The surface that this 66-residue minibinder covers on its target, a putative sugar isomerase from Bacillota involved in processing exogenous sialic acid, is built mostly from loops, with smaller contributions from helix and strand. Nonpolar side chains lie there among charged ones, most of them acidic.

Target sequence: MIFGNIKDWKKNGIFHQDAFVKAFAFLEKNVAGSIENDTYEIDGKAVYAMVMEKTTEPIEKRAPEAHVKYIDIQFVISGTEKMGFAVLSDQPVIKEDKLVEKDVVLFENEIMNESFAILSAGDYAVFYPEDVHRPLCQVENSETVKKIVVKIKA

Starting binder sequence: MSELEKYLRKILEKLFDEEEADKLVEVIMKDEELRKRVAKAIEKSGGKNIAYFAFIIPKARRILNQ

Predicted complex (target, then binder):
Amino acid sequence: MIFGNIKDWKKNGIFHQDAFVKAFAFLEKNVAGSIENDTYEIDGKAVYAMVMEKTTEPIEKRAPEAHVKYIDIQFVISGTEKMGFAVLSDQPVIKEDKLVEKDVVLFENEIMNESFAILSAGDYAVFYPEDVHRPLCQVENSETVKKIVVKIKA
Amino acid sequence: MSELEKYLRKILEKLFDEEEADKLVEVIMKDEELRKRVAKAIEKSGGKNIAYFAFIIPKARRILNQ
């Protein structure tokens, strides 16, 4: 998992791969936040983005999740989001298996060794398939977050 | 092909196309640790919860990309 800000993404050599270059170009183009909520193809099914507005919730209402097929780039346009993250354990407790239909596994809310990052406008987090993350947790109070999630086929 | 390998292939073909599933099966079956994890996943889930197999995939991909 990798955390950073849109202004400095080029300093990370791991992102110099074609799929990441296309993903961050899309994010840079849309930092002003006028983009409509929708799904956008960047490179067919290999790279696509989802733009959304969501309301943050208390951590106990947010399920930790992971993906198998796609890498996530979670980018905040506006608002503030607390993001939980953890290294995938050898024996996770699975709450819900939606892998076939949605490329998502939801875990039971109590996970070991979870850490948190606070993401605000311009911040991103990259989650690989082995990375557990808990998006849209509130900091103190619920608020609206506009965000882009870019999916890169792994 | 072993029963373990046939079962793993069946599961992976639900998630990936045939070519990608073939590559992943080959890597997993050649790695003793990953093969043992597949056997444990079948034992724990009765072979019905695909998500237990999903946690083997990131490890197999790291081997493929080396």

In the starting design, binder helix 4 runs from target Ile94 and Asp97, past Leu88 and Val68, to Pro129, Glu130 and the terminal Ala154. The end of binder helix 1 meets target Lys69, Leu99 and Val100, while helix 3 reaches Asp90. All structures and outcomes are computed rather than measured, each effect coming from a comparison of predicted interfaces. Every trial is made from, and judged against, the best design so far, called the parent.

In trial 1, the Y52A/I57K variant is expected to bind less tightly than the parent. In the parent's helix 4, Tyr52 rests against target Ile94 and Ile57 against target Val68, whereas the variant cannot be placed reliably on the target. Removing an aromatic ring and bringing a charge up to a valine could each spoil nonpolar packing, but their effects cannot be separated. Neither replacement is kept.

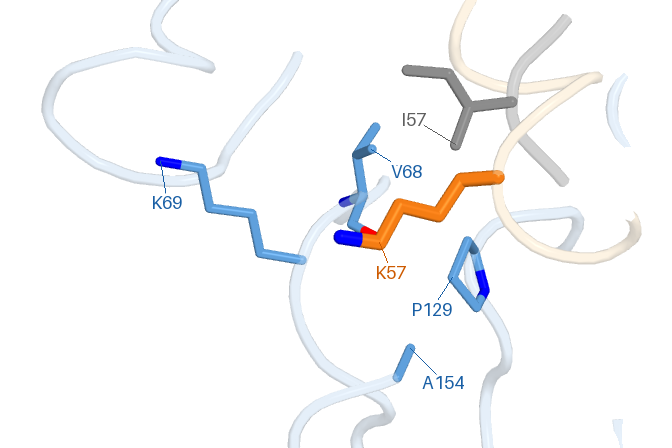
Binder replacement I57K is shown with the old side chain in gray, the new one in orange, and target Val68, Lys69, Pro129 and Ala154 in blue. Each close-up shows one of several predicted models, with close polar atoms joined by dashes; the discussion ignores those that don't recur across predictions.

With R37K, in trial 2, the modelled complex seems about as tightly bound as before. Arg37 of binder helix 3 forms a salt bridge with target Asp90, while the lysine makes no lasting contact here. This suggests that the bridge contributes little in this setting, and the parent stands.

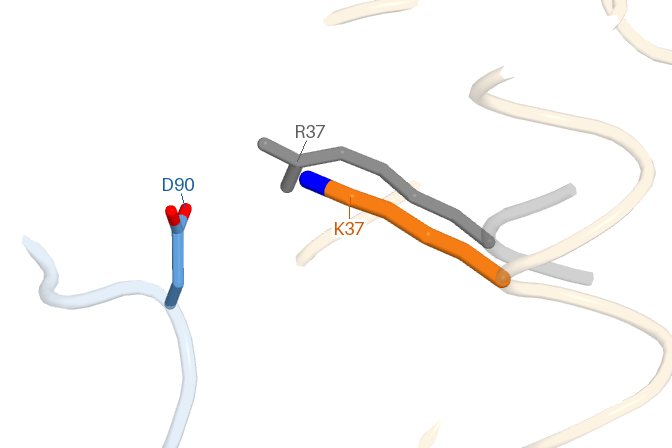
Binder replacement R37K is shown with target Asp90.

The prediction for Y52F/R61P, in trial 3, is a loss of binding. The parent's Tyr52 lies against target Ile94, and its Arg61 hydrogen-bonds to the backbone of target Val68 and touches Ala154. The variant has no dependable bound position and is dropped. Phenylalanine preserves the ring, whereas proline inside helix 4 removes a backbone hydrogen-bond donor, so a distorted helix is a plausible but unproven cause.

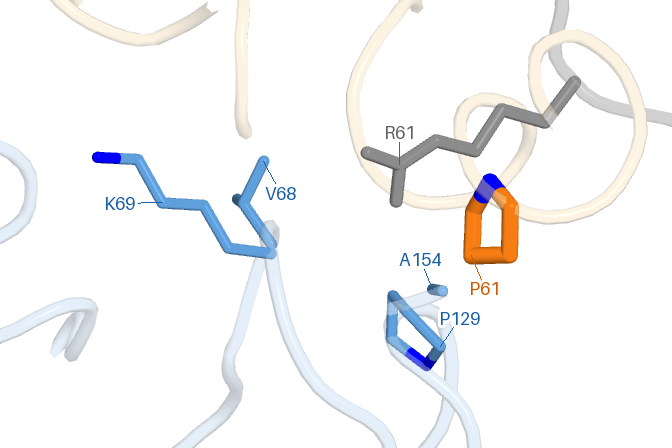
Binder replacement R61P is superimposed on the parent's pose beside target Val68, Lys69, Pro129 and Ala154.

Trial 4 introduces E19A, and the binder's predicted hold is neither tighter nor looser. Position 19, in binder helix 2, makes no persistent contact with the target as either glutamate or alanine, which fits the result. The starting design remains the parent.

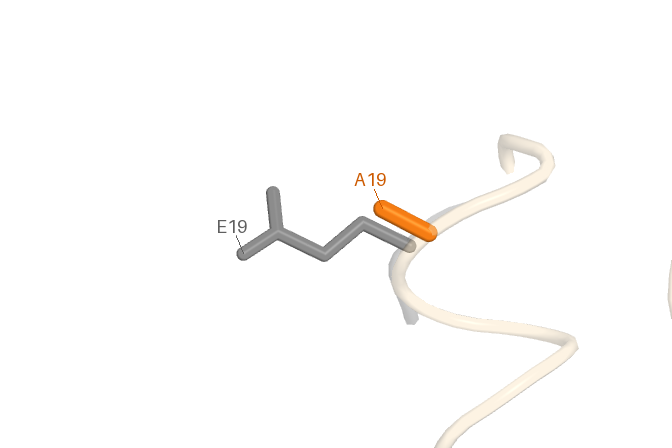
Binder replacement E19A is shown with no target residue near enough to draw.

Once A54Y/I57M is introduced in trial 5, binding is expected to decrease. In binder helix 4, Ala54 only grazes target Val68 and Leu99, and Ile57 sits against Val68. The variant finds no well-defined place on the target and is discarded. Tyrosine may be too large for the space at position 54, or flexible methionine may fit less well than branched isoleucine.

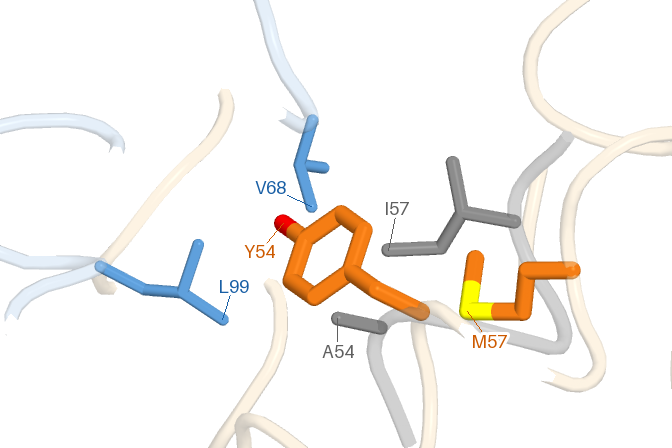
Binder replacements A54Y/I57M are overlaid on the parent's pose with target Val68 and Leu99.

With R37K/P58V, in trial 6, the modelled complex seems more tightly bound. Binder Lys37 this time keeps the salt bridge to target Asp90. In helix 4, Val58 retains the proline's contacts with target Pro129 and Glu130 and adds Leu88, while binder Arg61 gains a hydrogen bond to the backbone of target Ala154. Since R37K alone is neutral, the valine probably accounts for the gain, through wider nonpolar packing and perhaps a more regular helix. Both replacements are carried forward.

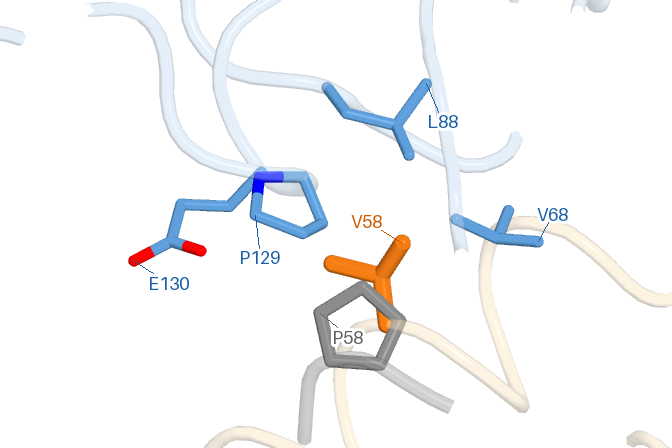
Binder replacement P58V is shown among target Val68, Leu88, Pro129 and Glu130.

For K6R/N65K, in trial 7, the computed result is a gain in binding. Position 6 of binder helix 1 has no stable target contact before or after. Near the end of helix 4, Lys65 lies against target Ala154, which the shorter asparagine does not steadily touch. The longer reach may help, although neither replacement is tested alone. The pair enters the parent.

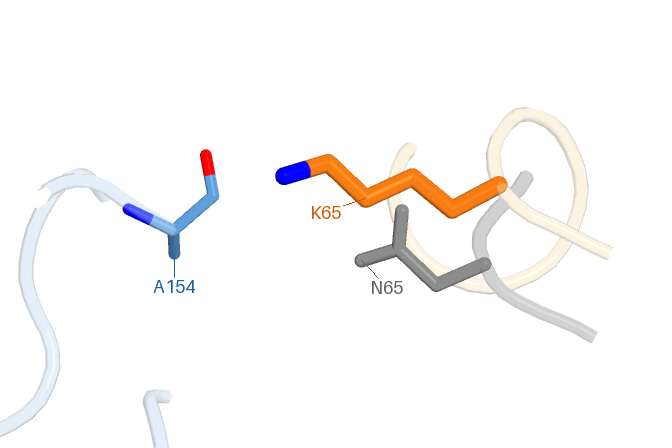
Binder replacement N65K is shown beside target Ala154.

Trial 8 makes the change K14M/I50P, and the predicted hold on the target is tighter. In binder helix 1, Met14 settles against target Val100, which lysine only brushes. At the start of helix 4, Ile50 touches target Leu99 and makes a backbone hydrogen bond to Asp97; Pro50 gives up the bond but rests against both residues. Methionine suits a nonpolar neighbour, and proline is well accommodated in a first helical turn, so either could contribute. Both are retained.

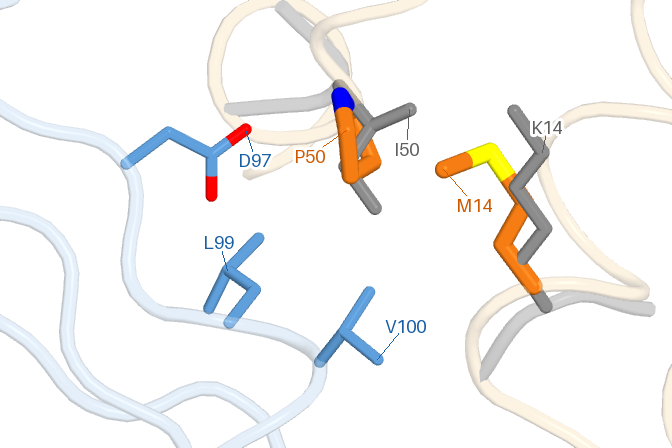
Binder replacements K14M/I50P are shown with target Asp97, Leu99 and Val100.

In trial 9, M14K/V58A is expected to weaken binding relative to the parent. Binder Lys14 again only skims target Val100. Ala58 keeps target Pro129 and Glu130 but loses the valine's contacts with Val68 and Leu88, and binder Pro50 no longer rests on target Asp97 and Leu99. Reduced nonpolar packing across the site is the likely explanation, and the variant is set aside.

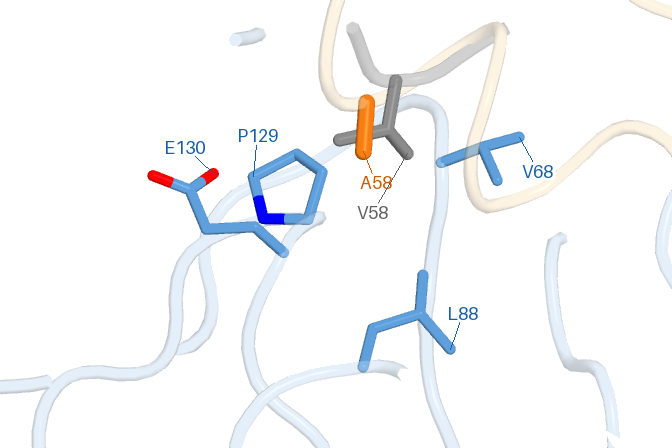
Binder replacement V58A is shown with target Val68, Leu88, Pro129 and Glu130.

With L15Y/R61N, in trial 10, the modelled complex seems far more loosely bound. Leu15 of binder helix 1 lies against target Leu99 and Val100 and forms a backbone hydrogen bond to Lys69, while binder Arg61 bonds to the backbone of target Val68. No trustworthy arrangement emerges for the variant. Tyrosine may crowd the leucine's site, and asparagine, a poor helix former, may unsettle helix 4. The parent is unchanged.

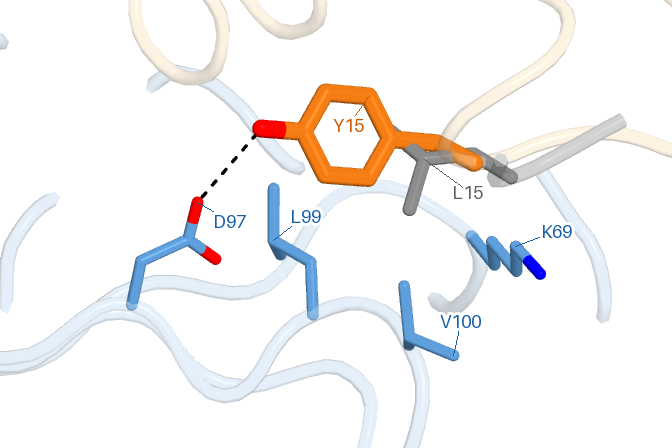
Binder replacement L15Y is shown with target Lys69, Asp97, Leu99 and Val100.

The prediction for L15I/V58N, in trial 11, is a large loss of binding. Binder Ile15 keeps the backbone bond to target Lys69 and the contact with Leu99, but leans on Lys69 in place of Val100. Asn58 touches only target Glu130, giving up Val68, Leu88 and Pro129. Binder Lys65 also loses its packing and hydrogen bond with target Ala154, which binder Arg61 now touches. A polar amide seems ill suited to the largely nonpolar patch around position 58, though Ile15 may share the cost. Neither is adopted.

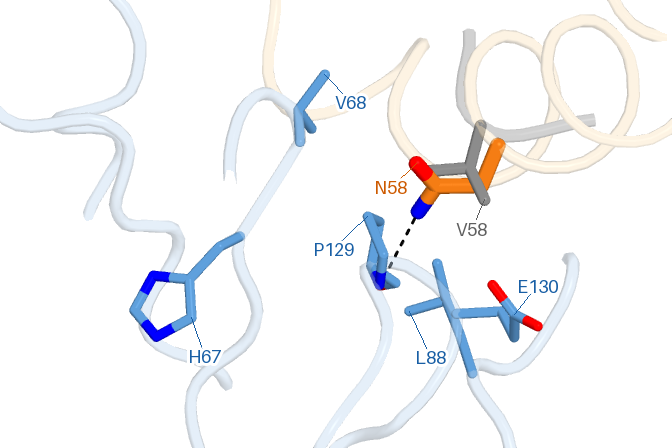
Binder replacement V58N is shown among target His67, Val68, Leu88, Pro129 and Glu130.

Trial 12 introduces M14K/F55G, and the binder's computed hold is much looser. The parent's Met14 covers target Val100, and its Phe55, in helix 4, lies along target Leu88, Ser89 and Asp90. The variant's position on the target is uncertain, and it is not kept. Glycine removes the ring and makes a helix more flexible, which probably compounds any cost of losing methionine.

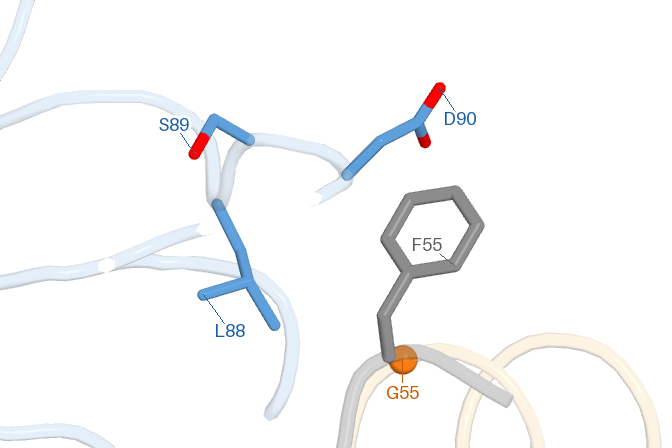
Binder replacement F55G is shown beside target Leu88, Ser89 and Asp90.

Once Y7K/A54T is introduced in trial 13, binding is expected to increase. Position 7 of binder helix 1 has no consistent target contact in either form. In helix 4, Ala54 only just reaches target Val68, Leu88 and Val105, whereas Thr54 sits against Leu88. A modestly larger side chain may fill spare room here, although an indirect effect of Lys7 cannot be excluded. This variant becomes the parent.

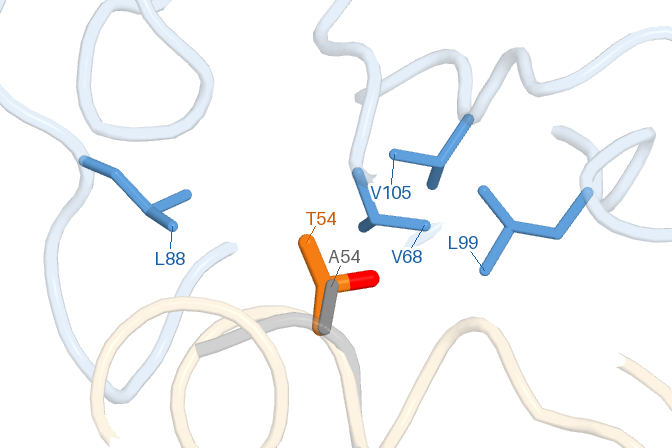
Binder replacement A54T is shown with target Val68, Leu88, Leu99 and Val105.

With L15D/K37Y, in trial 14, the predicted complex seems much more loosely bound. The replacements remove the binder leucine that covers target Leu99 and Val100 and the lysine that pairs with target Asp90, and no reliable binding mode remains. Burying a carboxylate against nonpolar side chains is generally costly, making Asp15 a reasonable suspect, but the tyrosine may also matter. Both are rejected.

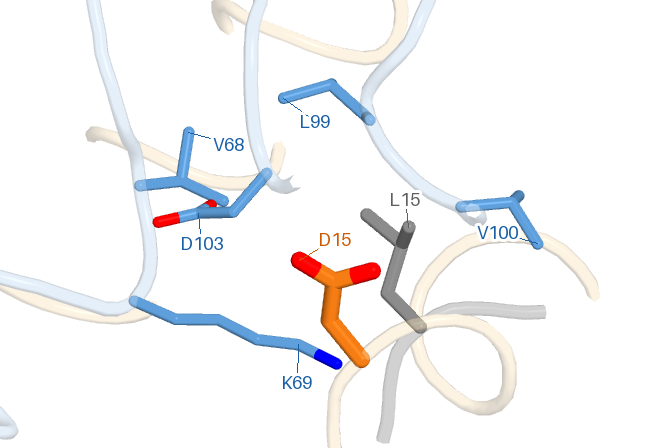
Binder replacement L15D is superimposed on the parent's pose with target Val68, Lys69, Leu99, Val100 and Asp103.

For K37R/R61A, in trial 15, the computed result is essentially no change in binding. Binder Arg37 preserves the salt bridge to target Asp90, while Ala61 loses the hydrogen bond to the backbone of target Val68. Binder Thr54 shifts from target Leu88 to Val105, and binder Phe55 and Lys65 lose their packing with target Leu88 and Ala154, respectively. The Arg61 bond thus appears dispensable, though the contacts do not explain why these losses cost so little. The parent stays.

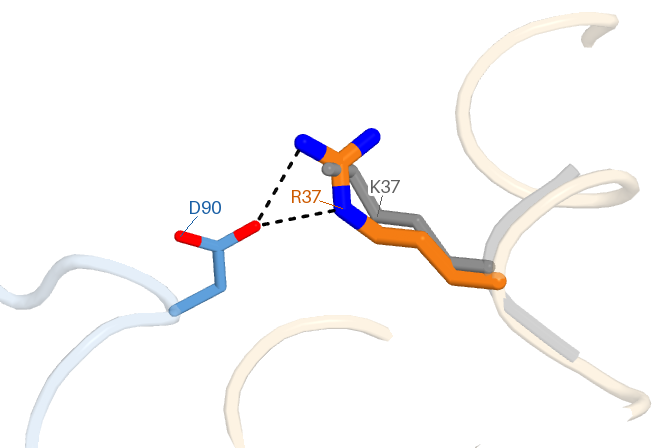
Binder replacement K37R is shown with target Asp90.

Trial 16 makes the single change N49S, and the predicted hold is tighter. In the binder loop before helix 4, Asn49 scarcely meets target Asp97, whereas Ser49 hydrogen-bonds to it. Binder Thr54 also gains contact with target Val105. The gain belongs to this replacement, probably because the short serine places its hydroxyl well for the aspartate. Ser49 is carried forward.

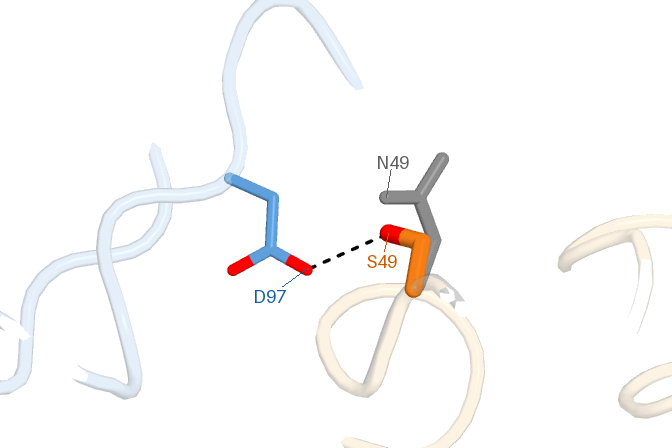
Binder replacement N49S is shown beside target Asp97.

In trial 17, binding of the L15I/R61A variant is expected to stay about level with the parent. Binder Ile15 reproduces the leucine's contacts with target Lys69, Leu99 and Val100, while binder Ala61 and Val58 both lose touch with target Val68. The variant is not adopted, but its tolerance of isoleucine suggests that Asn58 is the main liability in trial 11, allowing for the different parents.

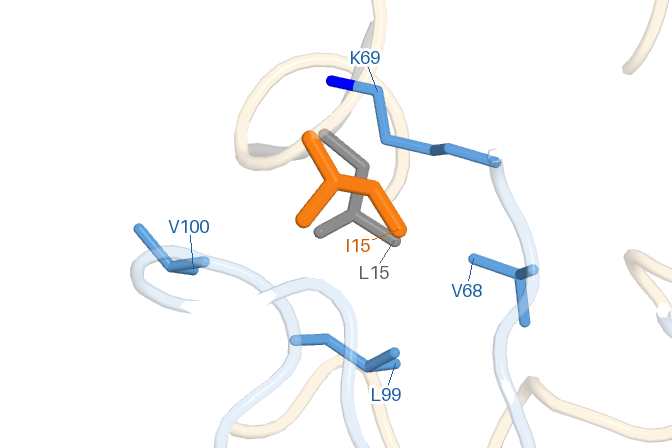
Binder replacement L15I is shown with target Val68, Lys69, Leu99 and Val100.

The best design overall is that of trial 16, which carries K6R/Y7K/K14M/R37K/N49S/I50P/A54T/P58V/N65K. It is predicted to bind far better than the starting design, and its interface is modelled with confidence.

Final binder sequence: MSELERKLRKILEMLFDEEEADKLVEVIMKDEELRKKVAKAIEKSGGKSPAYFTFIIVKARRILKQ

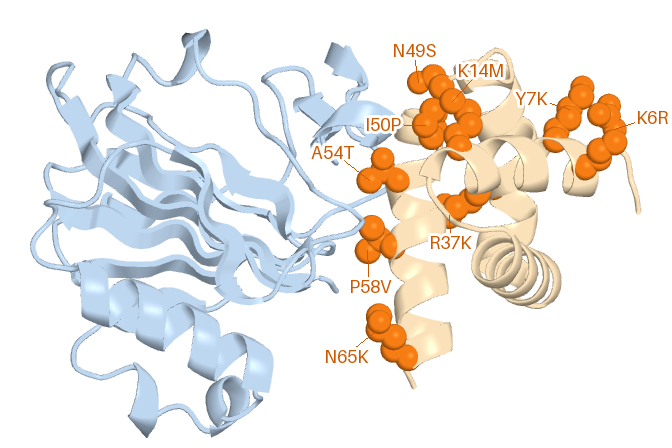
The whole final complex is shown with the target in pale blue, the binder in pale orange, and the side chains that differ from the start as orange spheres.

The predictions favor a binder whose helix 4 carries the interface through closely fitted, largely nonpolar side chains. Binder Ala51 and Tyr52 cover target Ile94, Phe55 lies along the target loop from Leu88 to Asp90, and Ile57 meets target Val68. Small branched residues suit binder positions 54 and 58, with threonine against target Leu88 and Val105, and valine among target Val68, Leu88, Pro129 and Glu130. In binder helix 1, methionine at 14 and leucine or isoleucine at 15 suit the patch formed by target Leu99 and Val100.

Among polar contacts, the clearest support is for binder Ser49 bonding to target Asp97, just ahead of the Pro50 that opens helix 4. Binder position 37 accepts lysine or arginine opposite target Asp90, Lys65 may help at target Ala154, and Arg61 can give way to alanine. The salt bridge from binder Arg62 to target Glu130 is present in the starting and final designs but untested. The cautions all come from paired replacements and so remain inferences: the predictions disfavor charge at binder positions 15 and 57, tyrosine at 15 and 54, a smaller or polar residue at 58, loss of the rings at 52 and 55, and proline or glycine within the body of helix 4.